Researcher: The most distinctive residue at this site is a loop phenylalanine on the target, a phytocyanin domain-containing protein from Liliopsida. The binder is a nanobody, and both chains are numbered sequentially, without an antibody scheme.

The target is MKKLILVVIWGTFLTGGQQRSAAVEHIVGNSTWTIPASNSYYNDWARNTTFLVGDDLVFKFETGFYDMIQVSREEYEGCRYENPYRSFVIGPAKITFREEGTFYYLCSFGNYCSLGMNFYVYVQA

The starting nanobody is EVQLVESGGGLVQTGDSLRLSCAASGSFENILMLAWFRQAPGKQRELVARVDSGGSPEYADFAKVRFTISRDTAKQTVYLQMSSLRPEDTAVYYCAVAKVNSSYWGQGTQVTVSS

Predicted complex (target, then binder):
């Protein structure tokens, strides 16, 4: 069928420009935003993922179960959130990276940040 | 795995009180959060009240004065006491729990508040 041939050609002709010019939607942790079994789960995922300006970051959670707070490096290191850059309490939450840099995220509920609901990303131009 | 069954819903009048119950069964160890949610026709599901393990209850703004979440550890049961009910409280009410890597929902109980 025409559709199958076109899809295969497009999929196998993965030019760096096509992948780099198309916005990629990154599902945090490749699943739901939840309390992980391992404290390092989300950072391990982030270190194995390339983030570019223009990409989206998606937190899949039910409103009221969790939140997502973007914080400073200092706040991130202490699981603190007194002066957040962004706060998302309605899920799912979506962020578009508008500039390169390092961005820090955590959940502010209970002790969930200490249980591993935290990570940071490096975003490249 | 946790199974949740809500009960206590029904048809009531404006100003009435109603107590919802959520009986939990199955693997009930290491619960990290217990909550009540509601969903009115055509609207998004919204938090009513939650309590994290070892924490104090937290409430949505509409519930802070009129609703109380509580639990009976011996019965493995969570309650939602609703008072001063209004037509806007008409919804299906769901019990929910969170554990590591998982969340569980009941099938819901209908609360209908008439004028």
């Amino acid at each position: 069928m025409k559709k199958l041939i076109l899809v295969v050609i497009w999929g196998t002709f993965l030019t760096g420009g096509q992948q780099r010019s198309a916005a990629v939607e990154h599902i945090v942790g490749n699943s739901t935003w939840t309390i992980p079994a391992s404290n390092s789960y989300y950072n391990d995922w982030a270190r194995n993922t390339t983030f570019l300006v223009g990409d989206d970051l998606v937190f899949k959670f039910e409103t009221g179960f969790y939140d997502m707070i973007q914080v400073s490096r200092e706040e991130y290191e202490g699981c603190r959130y007194e002066n957040p850059y962004r706060s998302f309490v309605i899920g799912p939450a979506k962020i578009t990276f508008r500039e390169e840099g390092t961005f820090y995220y955590l959940c502010s509920f209970g002790n969930y940040c200490s249980l591993g609901m935290n990570f940071y990303v490096y975003v490249q131009a | 795995e946790v199974q949740l069954v809500e009960s206590g819903g029904g048809l009531v009048q404006t100003g009435d009180s109603l107590r919802l119950s959520c009986a939990a069964s199955g693997s009930f160890e290491n619960i990290l959060m217990l909550a009540w949610f509601r969903q009115a026709p055509g609207k998004q599901r919204e938090l009513v009240a939650r309590v994290d393990s070892g924490g104090s209850p937290e409430y949505a703004d509409f519930a802070k004065v009129r609703f109380t979440i509580s639990r009976d550890t011996a019965k493995q049961t969570v309650y939602l006491q609703m008072s001063s009910l209004r037509p806007e409280d008409t919804a299906v009410y769901y019990c929910a729990v969170a554990k590591v890597n998982s969340s569980y929902w009941g099938q819901g109980t209908q609360v209908t508040v008439s004028s």

How do they meet?

Modeller: Every structure and outcome here is a computed prediction, with no assay behind it. That phenylalanine is the target's Phe65, surrounded by binder Met33, Phe37, Ala96, Ala98, Ser103 and Trp105. The binder's CDR2 reaches target Phe109 and Tyr112, while CDR1 and CDR3 meet the target loop bearing Ile35 and Ala37. Each candidate is built on the incumbent, the best design so far, and compared with it.

Researcher: Is S103R something I'd regret ordering, binding-wise?

Modeller: Not really; predicted binding is about the same. Binder Ser103, in CDR3, lies against target Phe65. Arginine keeps that contact and adds a salt bridge to target Glu62. The cost of taking charges out of water may offset the new pairing. The starting design remains the incumbent.

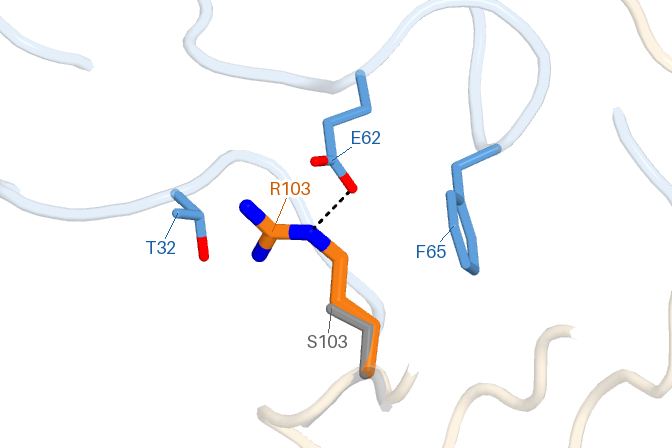
S103R near target Glu62 and Phe65, with the old side chain gray, the new one orange and target residues blue. These views use one predicted model apiece and draw its polar contacts as dashes; a bond that most other predictions lack is treated as absent in the text.

Researcher: Any binding penalty from L32Q/V100I?

Modeller: None is predicted, and no bonus either. In the binder's CDR1, Gln32 rests on target Ile35 as leucine does, and in CDR3, Ile100 takes over valine's contact with target Ala37. The partners are unchanged, and neither swap is kept.

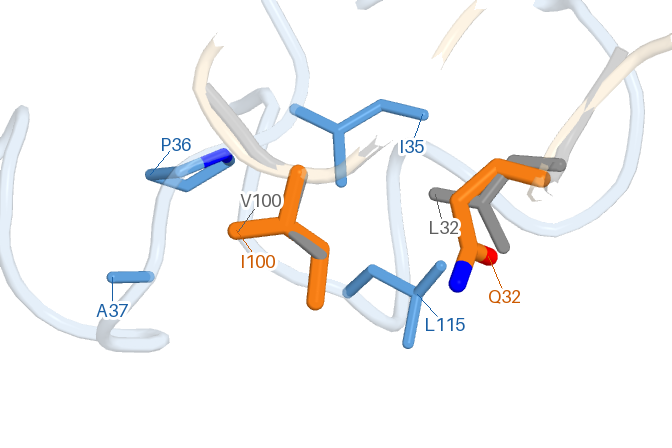
L32Q/V100I beside target Ile35, Pro36, Ala37 and Leu115.

Researcher: Is it true that L32G/R50K/V97T/N101S would leave binding unaffected?

Modeller: No, predicted binding drops sharply, and the candidate has no reliable placement on the target. Binder Arg50, in CDR2, normally hydrogen-bonds to target Tyr112 and the backbone of Gly64 and Phe65. Glycine removes the side chain that meets target Ile35, binder Asn101 pairs with that residue's backbone, and binder Val97 only grazes target Phe65. The blame can't be divided among these swaps.

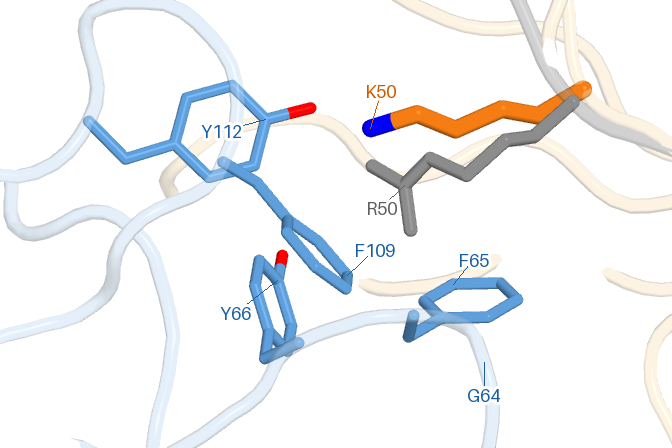
R50K laid onto the earlier pose, with target Gly64, Phe65, Tyr66, Phe109 and Tyr112.

Researcher: If M33F were adopted, would it be worth keeping for binding?

Modeller: No, modelled binding declines steeply and the pose becomes uncertain. Binder Met33, in CDR1, lies against target Phe65. Methionine can bend around a neighbour, whereas a rigid ring probably doesn't fit this crowded spot.

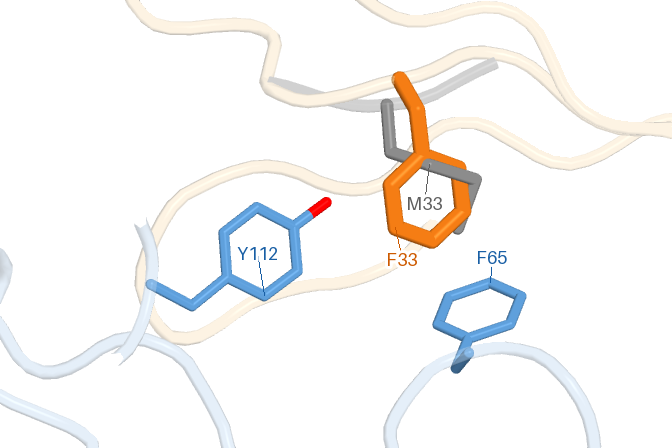
M33F laid onto the earlier pose, near target Phe65 and Tyr112.

Researcher: Would I regret ordering A98V/V100I?

Modeller: No, it improves predicted binding. Binder Ala98, in CDR3, touches target Phe65, and valine extends that contact to Tyr66, plausibly filling spare room with nonpolar surface. Binder Ile100 stays on target Ala37. The new contact points toward Val98, though neither swap appears alone. Both go into the new incumbent.

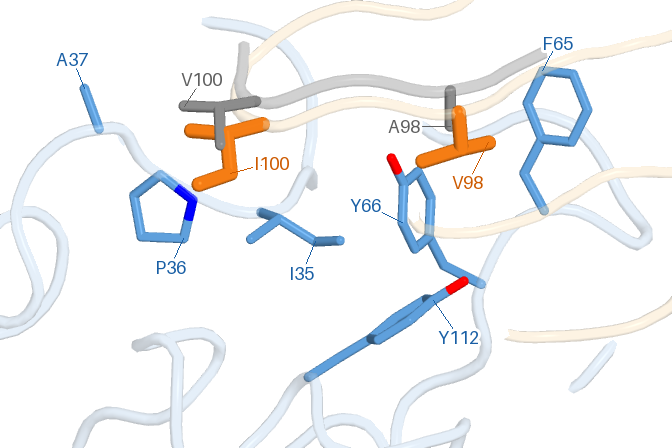
A98V/V100I among target Ile35, Ala37, Phe65 and Tyr66.

Researcher: Does I100V/N101P carry a binding penalty?

Modeller: Yes, a large predicted one, with no dependable pose. Valine restores the starting residue opposite target Ala37, so proline is the likelier cause. Binder Asn101 makes a backbone-to-backbone hydrogen bond with target Ile35. Proline lacks a backbone NH and restricts the loop's shape, either of which could spoil that pairing.

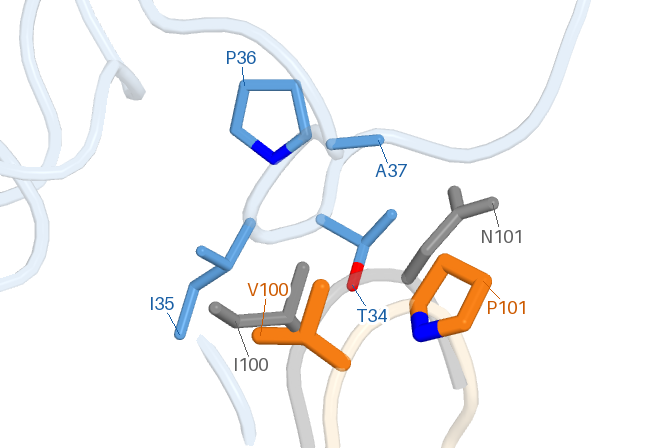
I100V/N101P beside target Thr34, Ile35, Pro36 and Ala37.

Researcher: Would I100T leave binding unaffected?

Modeller: No, computed binding drops. Binder Thr100 still touches target Ala37, but it is smaller than isoleucine and carries a hydroxyl. A nonpolar side chain seems to suit alanine's methyl group better, and Ile100 stays.

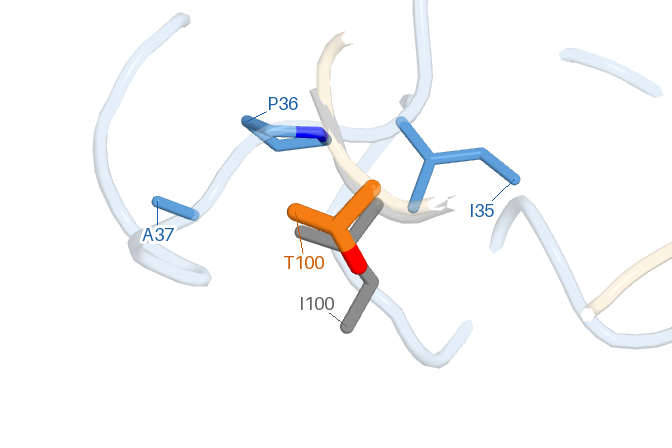
I100T facing target Ile35, Pro36 and Ala37.

Researcher: Would S102R be worth keeping for binding?

Modeller: No, predicted binding falls a long way and the docking becomes unreliable. Binder Ser102, in CDR3, only brushes target Thr34, so the contacts don't explain a loss this large.

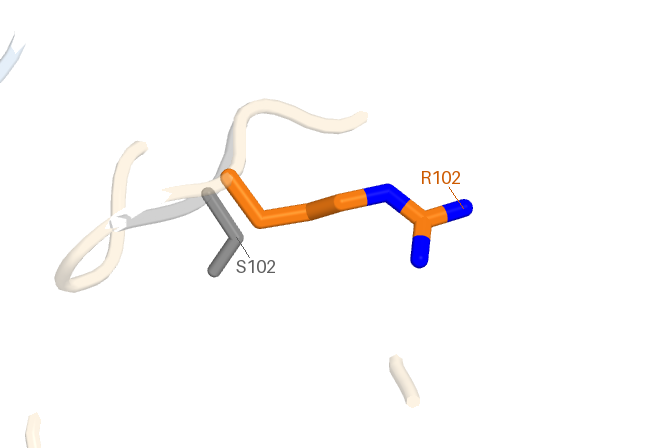
S102R, with no target residue close enough to be drawn.

Researcher: Is R50K on its own an order I'd regret?

Modeller: Probably; binding is predicted to be much worse, without a trustworthy pose. In the incumbent, binder Arg50 hydrogen-bonds to target Tyr112 and the Gly64 backbone while leaning on Phe109. Lysine keeps the charge but lacks the flat guanidinium group with its several donors. That suggests charge alone is insufficient here.

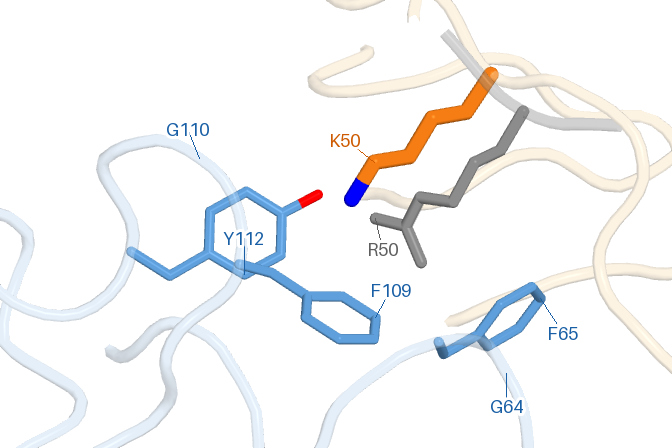
R50K among target Gly64, Phe65, Phe109, Gly110 and Tyr112.

Researcher: Any binding penalty from L32P?

Modeller: Yes, a heavy one in the prediction, and no clear binding position emerges. Binder Leu32 now touches both Ile35 and Leu115 of the target. Proline has less reach and may also distort CDR1, whereas the glutamine seen earlier keeps both length and a normal backbone.

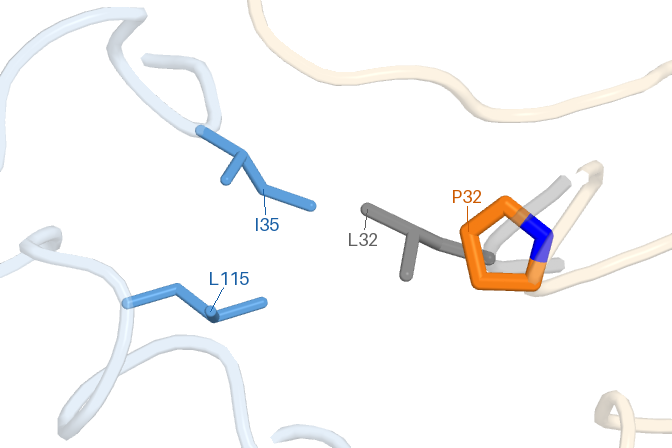
L32P laid onto the earlier pose, near target Ile35 and Leu115.

Researcher: Is it true that R50S/D52N would make no difference to binding?

Modeller: No, modelled binding falls sharply and the pose is unresolved. Binder Asp52, in CDR2, sits against target Gly110 and, like Arg50, hydrogen-bonds to target Tyr112. Serine can't span arginine's distance, and asparagine removes aspartate's charge. Losing Arg50 might suffice, so this says little about Asn52.

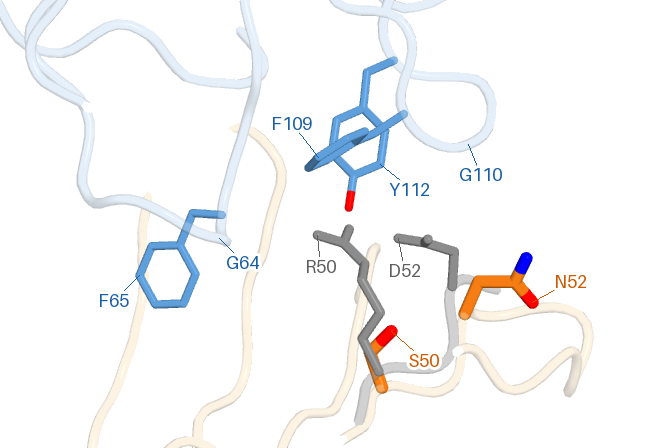
R50S/D52N laid onto the earlier pose, with target Gly64, Phe109, Gly110 and Tyr112.

Researcher: If S103T were adopted, would binding justify keeping it?

Modeller: No, predicted binding declines badly, leaving no convincing pose. Binder Ser103 adjoins target Phe65, and arginine is tolerated there, so overall size is an unlikely explanation. Threonine branches right next to the backbone, which may crowd the ring or shift CDR3.

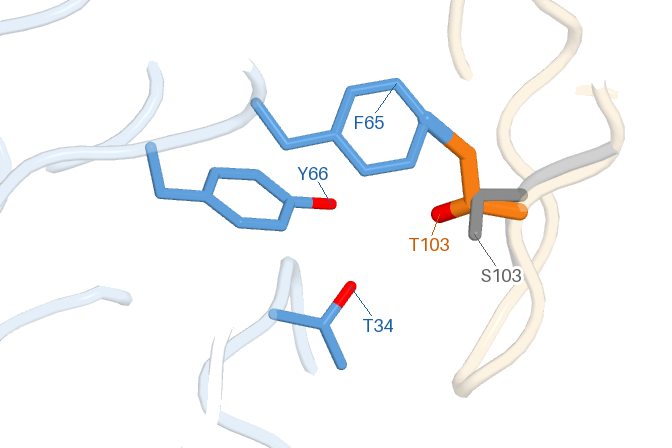
S103T near target Thr34, Phe65 and Tyr66.

Researcher: Would I regret ordering N101D/S103D?

Modeller: Probably; computed binding is far weaker and the placement doubtful. These swaps put negative charges where the binder meets target Ile35 and Phe65. Neither nonpolar side chain can compensate a charge, and target Glu62 might repel Asp103, but the two effects can't be separated.

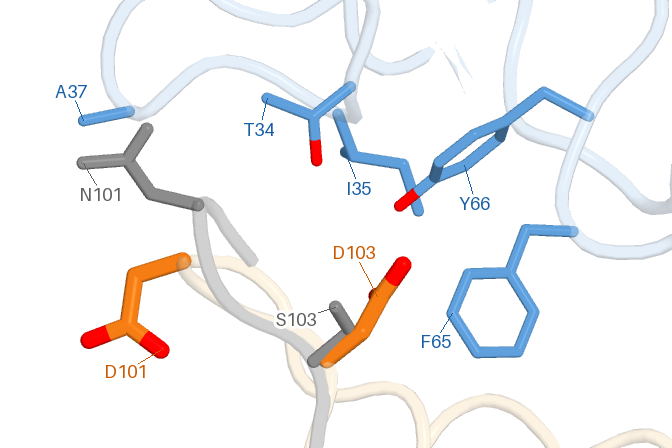
N101D/S103D laid onto the earlier pose, with target Thr34, Ile35, Ala37 and Phe65.

Researcher: Is there a binding penalty for L32V/R50Q/N101I/S103I?

Modeller: Yes, a large predicted penalty, with no settled pose. The candidate shortens the side chain facing target Ile35 and Leu115, replaces binder Arg50, and adds branched residues where CDR3 meets target Ile35 and Phe65. It echoes the losses at binder positions 50 and 103 without isolating a cause.

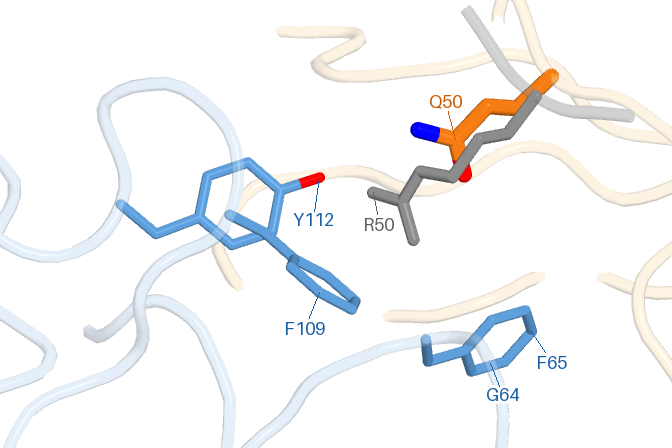
R50Q laid onto the earlier pose, with target Gly64, Phe65, Phe109 and Tyr112.

Researcher: Would D52S leave binding as it is?

Modeller: No, predicted binding drops steeply and the model can't place the nanobody with confidence. Serine is shorter than binder Asp52, so it probably struggles to reach target Gly110 and Tyr112, and supplies nothing in place of those contacts.

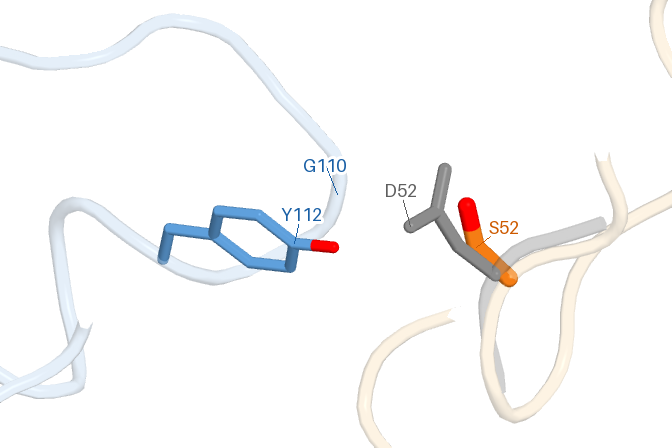
D52S laid onto the earlier pose, near target Gly110 and Tyr112.

Researcher: Would M33I/R50V/I100M/S102Y be worth keeping for binding?

Modeller: No, modelled binding is far poorer, with no credible pose. Valine can't make binder Arg50's side-chain hydrogen bonds, and the other swaps reshape the surfaces facing target Phe65, Ala37 and Thr34. All four positions are already sensitive to single swaps, so any could contribute.

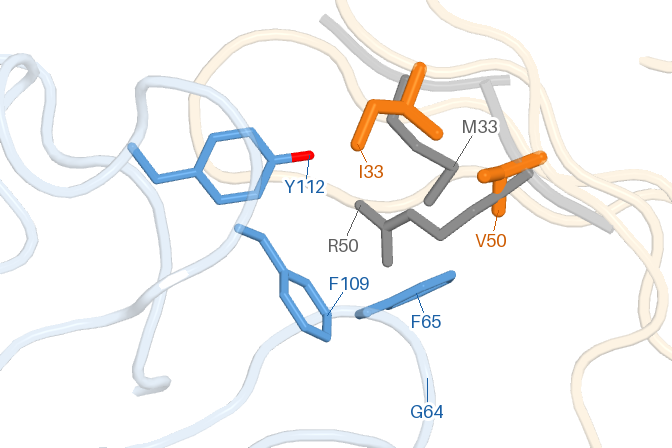
R50V/M33I laid onto the earlier pose, with target Gly64, Phe65, Phe109 and Tyr112.

Researcher: Is I100D something I'd regret ordering?

Modeller: Probably; predicted binding gets much worse and the pose is no longer dependable. Aspartate puts a charge where binder Ile100 meets target Ala37. Valine and isoleucine are accommodated, threonine is worse and aspartate far worse, a trend that suggests polarity is costly here.

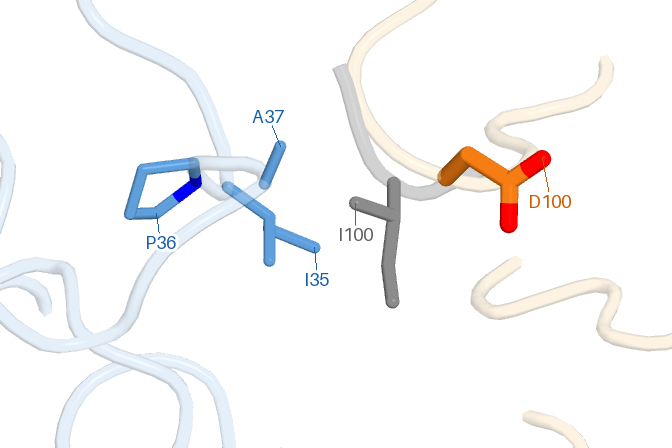
I100D laid onto the earlier pose, facing target Ile35, Pro36 and Ala37.

Researcher: Any binding penalty from D52F?

Modeller: None; it's a large predicted bonus. Binder Asp52 touches target Gly110 and hydrogen-bonds to Tyr112, whereas phenylalanine nestles against Phe109, Gly110 and Tyr112. Glycine leaves room for a ring, and the flanking aromatics offer it nonpolar surface. The aspartate's hydrogen bond goes, as do binder Arg50's bonds to target Gly64 and Tyr112 and its contact with Phe109. Covering this patch apparently outweighs all that, which would also explain why little serine does poorly. Phe52 joins the incumbent.

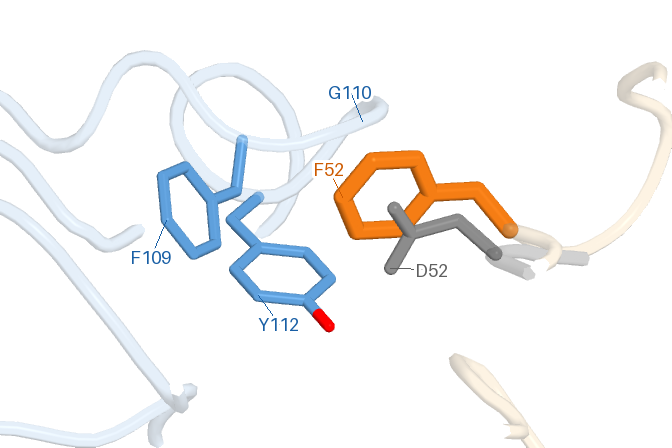
D52F against target Phe109, Gly110 and Tyr112.

Researcher: Is it true that E29F/L32Q/S53K/S103R would leave binding unaffected?

Modeller: No, predicted binding rises. Binder Gln32 keeps leucine's contact with target Ile35 and trades Leu115 for Tyr112. Binder Arg103 stays against target Phe65 and adds the salt bridge to Glu62, while binder Ile100 gains contact with target Ile35. Positions 29 in CDR1 and 53 in CDR2 have no steady target contact before or after. Candidates with L32Q or S103R are neutral on the starting design, so no single swap earns the credit. All four are carried forward.

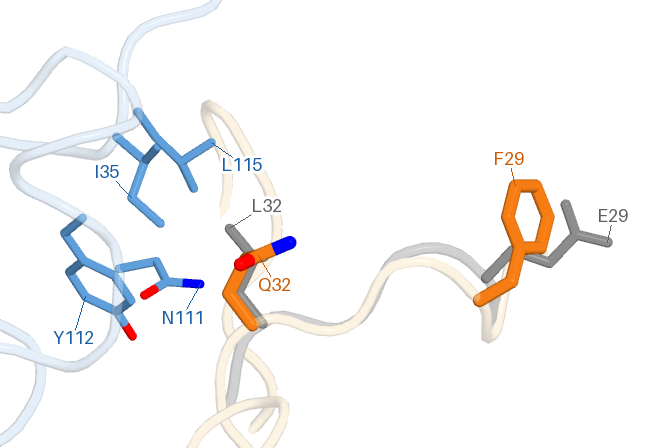
L32Q/E29F with target Ile35, Asn111, Tyr112 and Leu115.

Researcher: Which design comes out best overall?

Modeller: That last candidate, carrying E29F/L32Q/D52F/S53K/A98V/V100I/S103R. It is predicted to bind far better than the start, with a confidently modelled interface.

Its sequence is EVQLVESGGGLVQTGDSLRLSCAASGSFFNIQMLAWFRQAPGKQRELVARVFKGGSPEYADFAKVRFTISRDTAKQTVYLQMSSLRPEDTAVYYCAVVKINSRYWGQGTQVTVSS

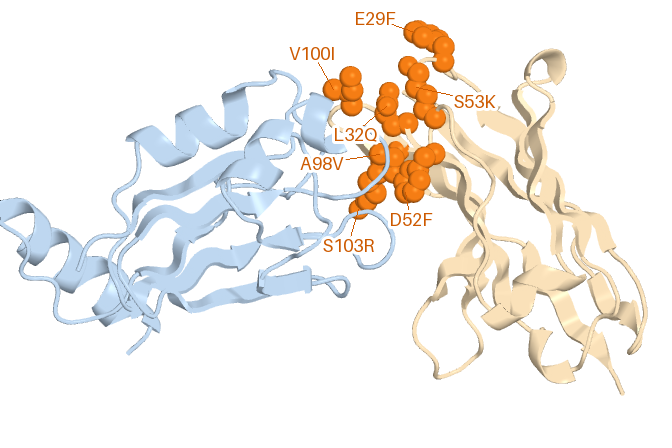
The final complex, with the target pale blue, the binder pale orange and side chains that differ from the start as orange spheres.

Researcher: So what does this target want from a binder?

Modeller: The predictions favor close nonpolar cover for its aromatic residues. Target Phe65 is enclosed by binder Met33, Phe37, Ala96, Val98, Arg103 and Trp105, with Val98 also reaching target Tyr66 and Arg103 pairing with target Glu62. The target's Phe109, Gly110 and Tyr112 patch favors an aromatic ring at binder position 52, the clearest single gain. Binder Arg50 ends up against target Phe109 again and is best retained, though every replacement comes from designs without Phe52. At target Ile35, the predictions favor leucine or glutamine at binder position 32, a nonpolar residue at 100, and Asn101 with its backbone hydrogen bond.

On the binder, they disfavor a ring at 33, proline at 32 and probably 101, serine at 52, polar residues at 100, arginine at 102 and threonine at 103. Even swaps as mild-looking as R50K and S103T bring large predicted losses, so shape seems to matter as much as chemical class.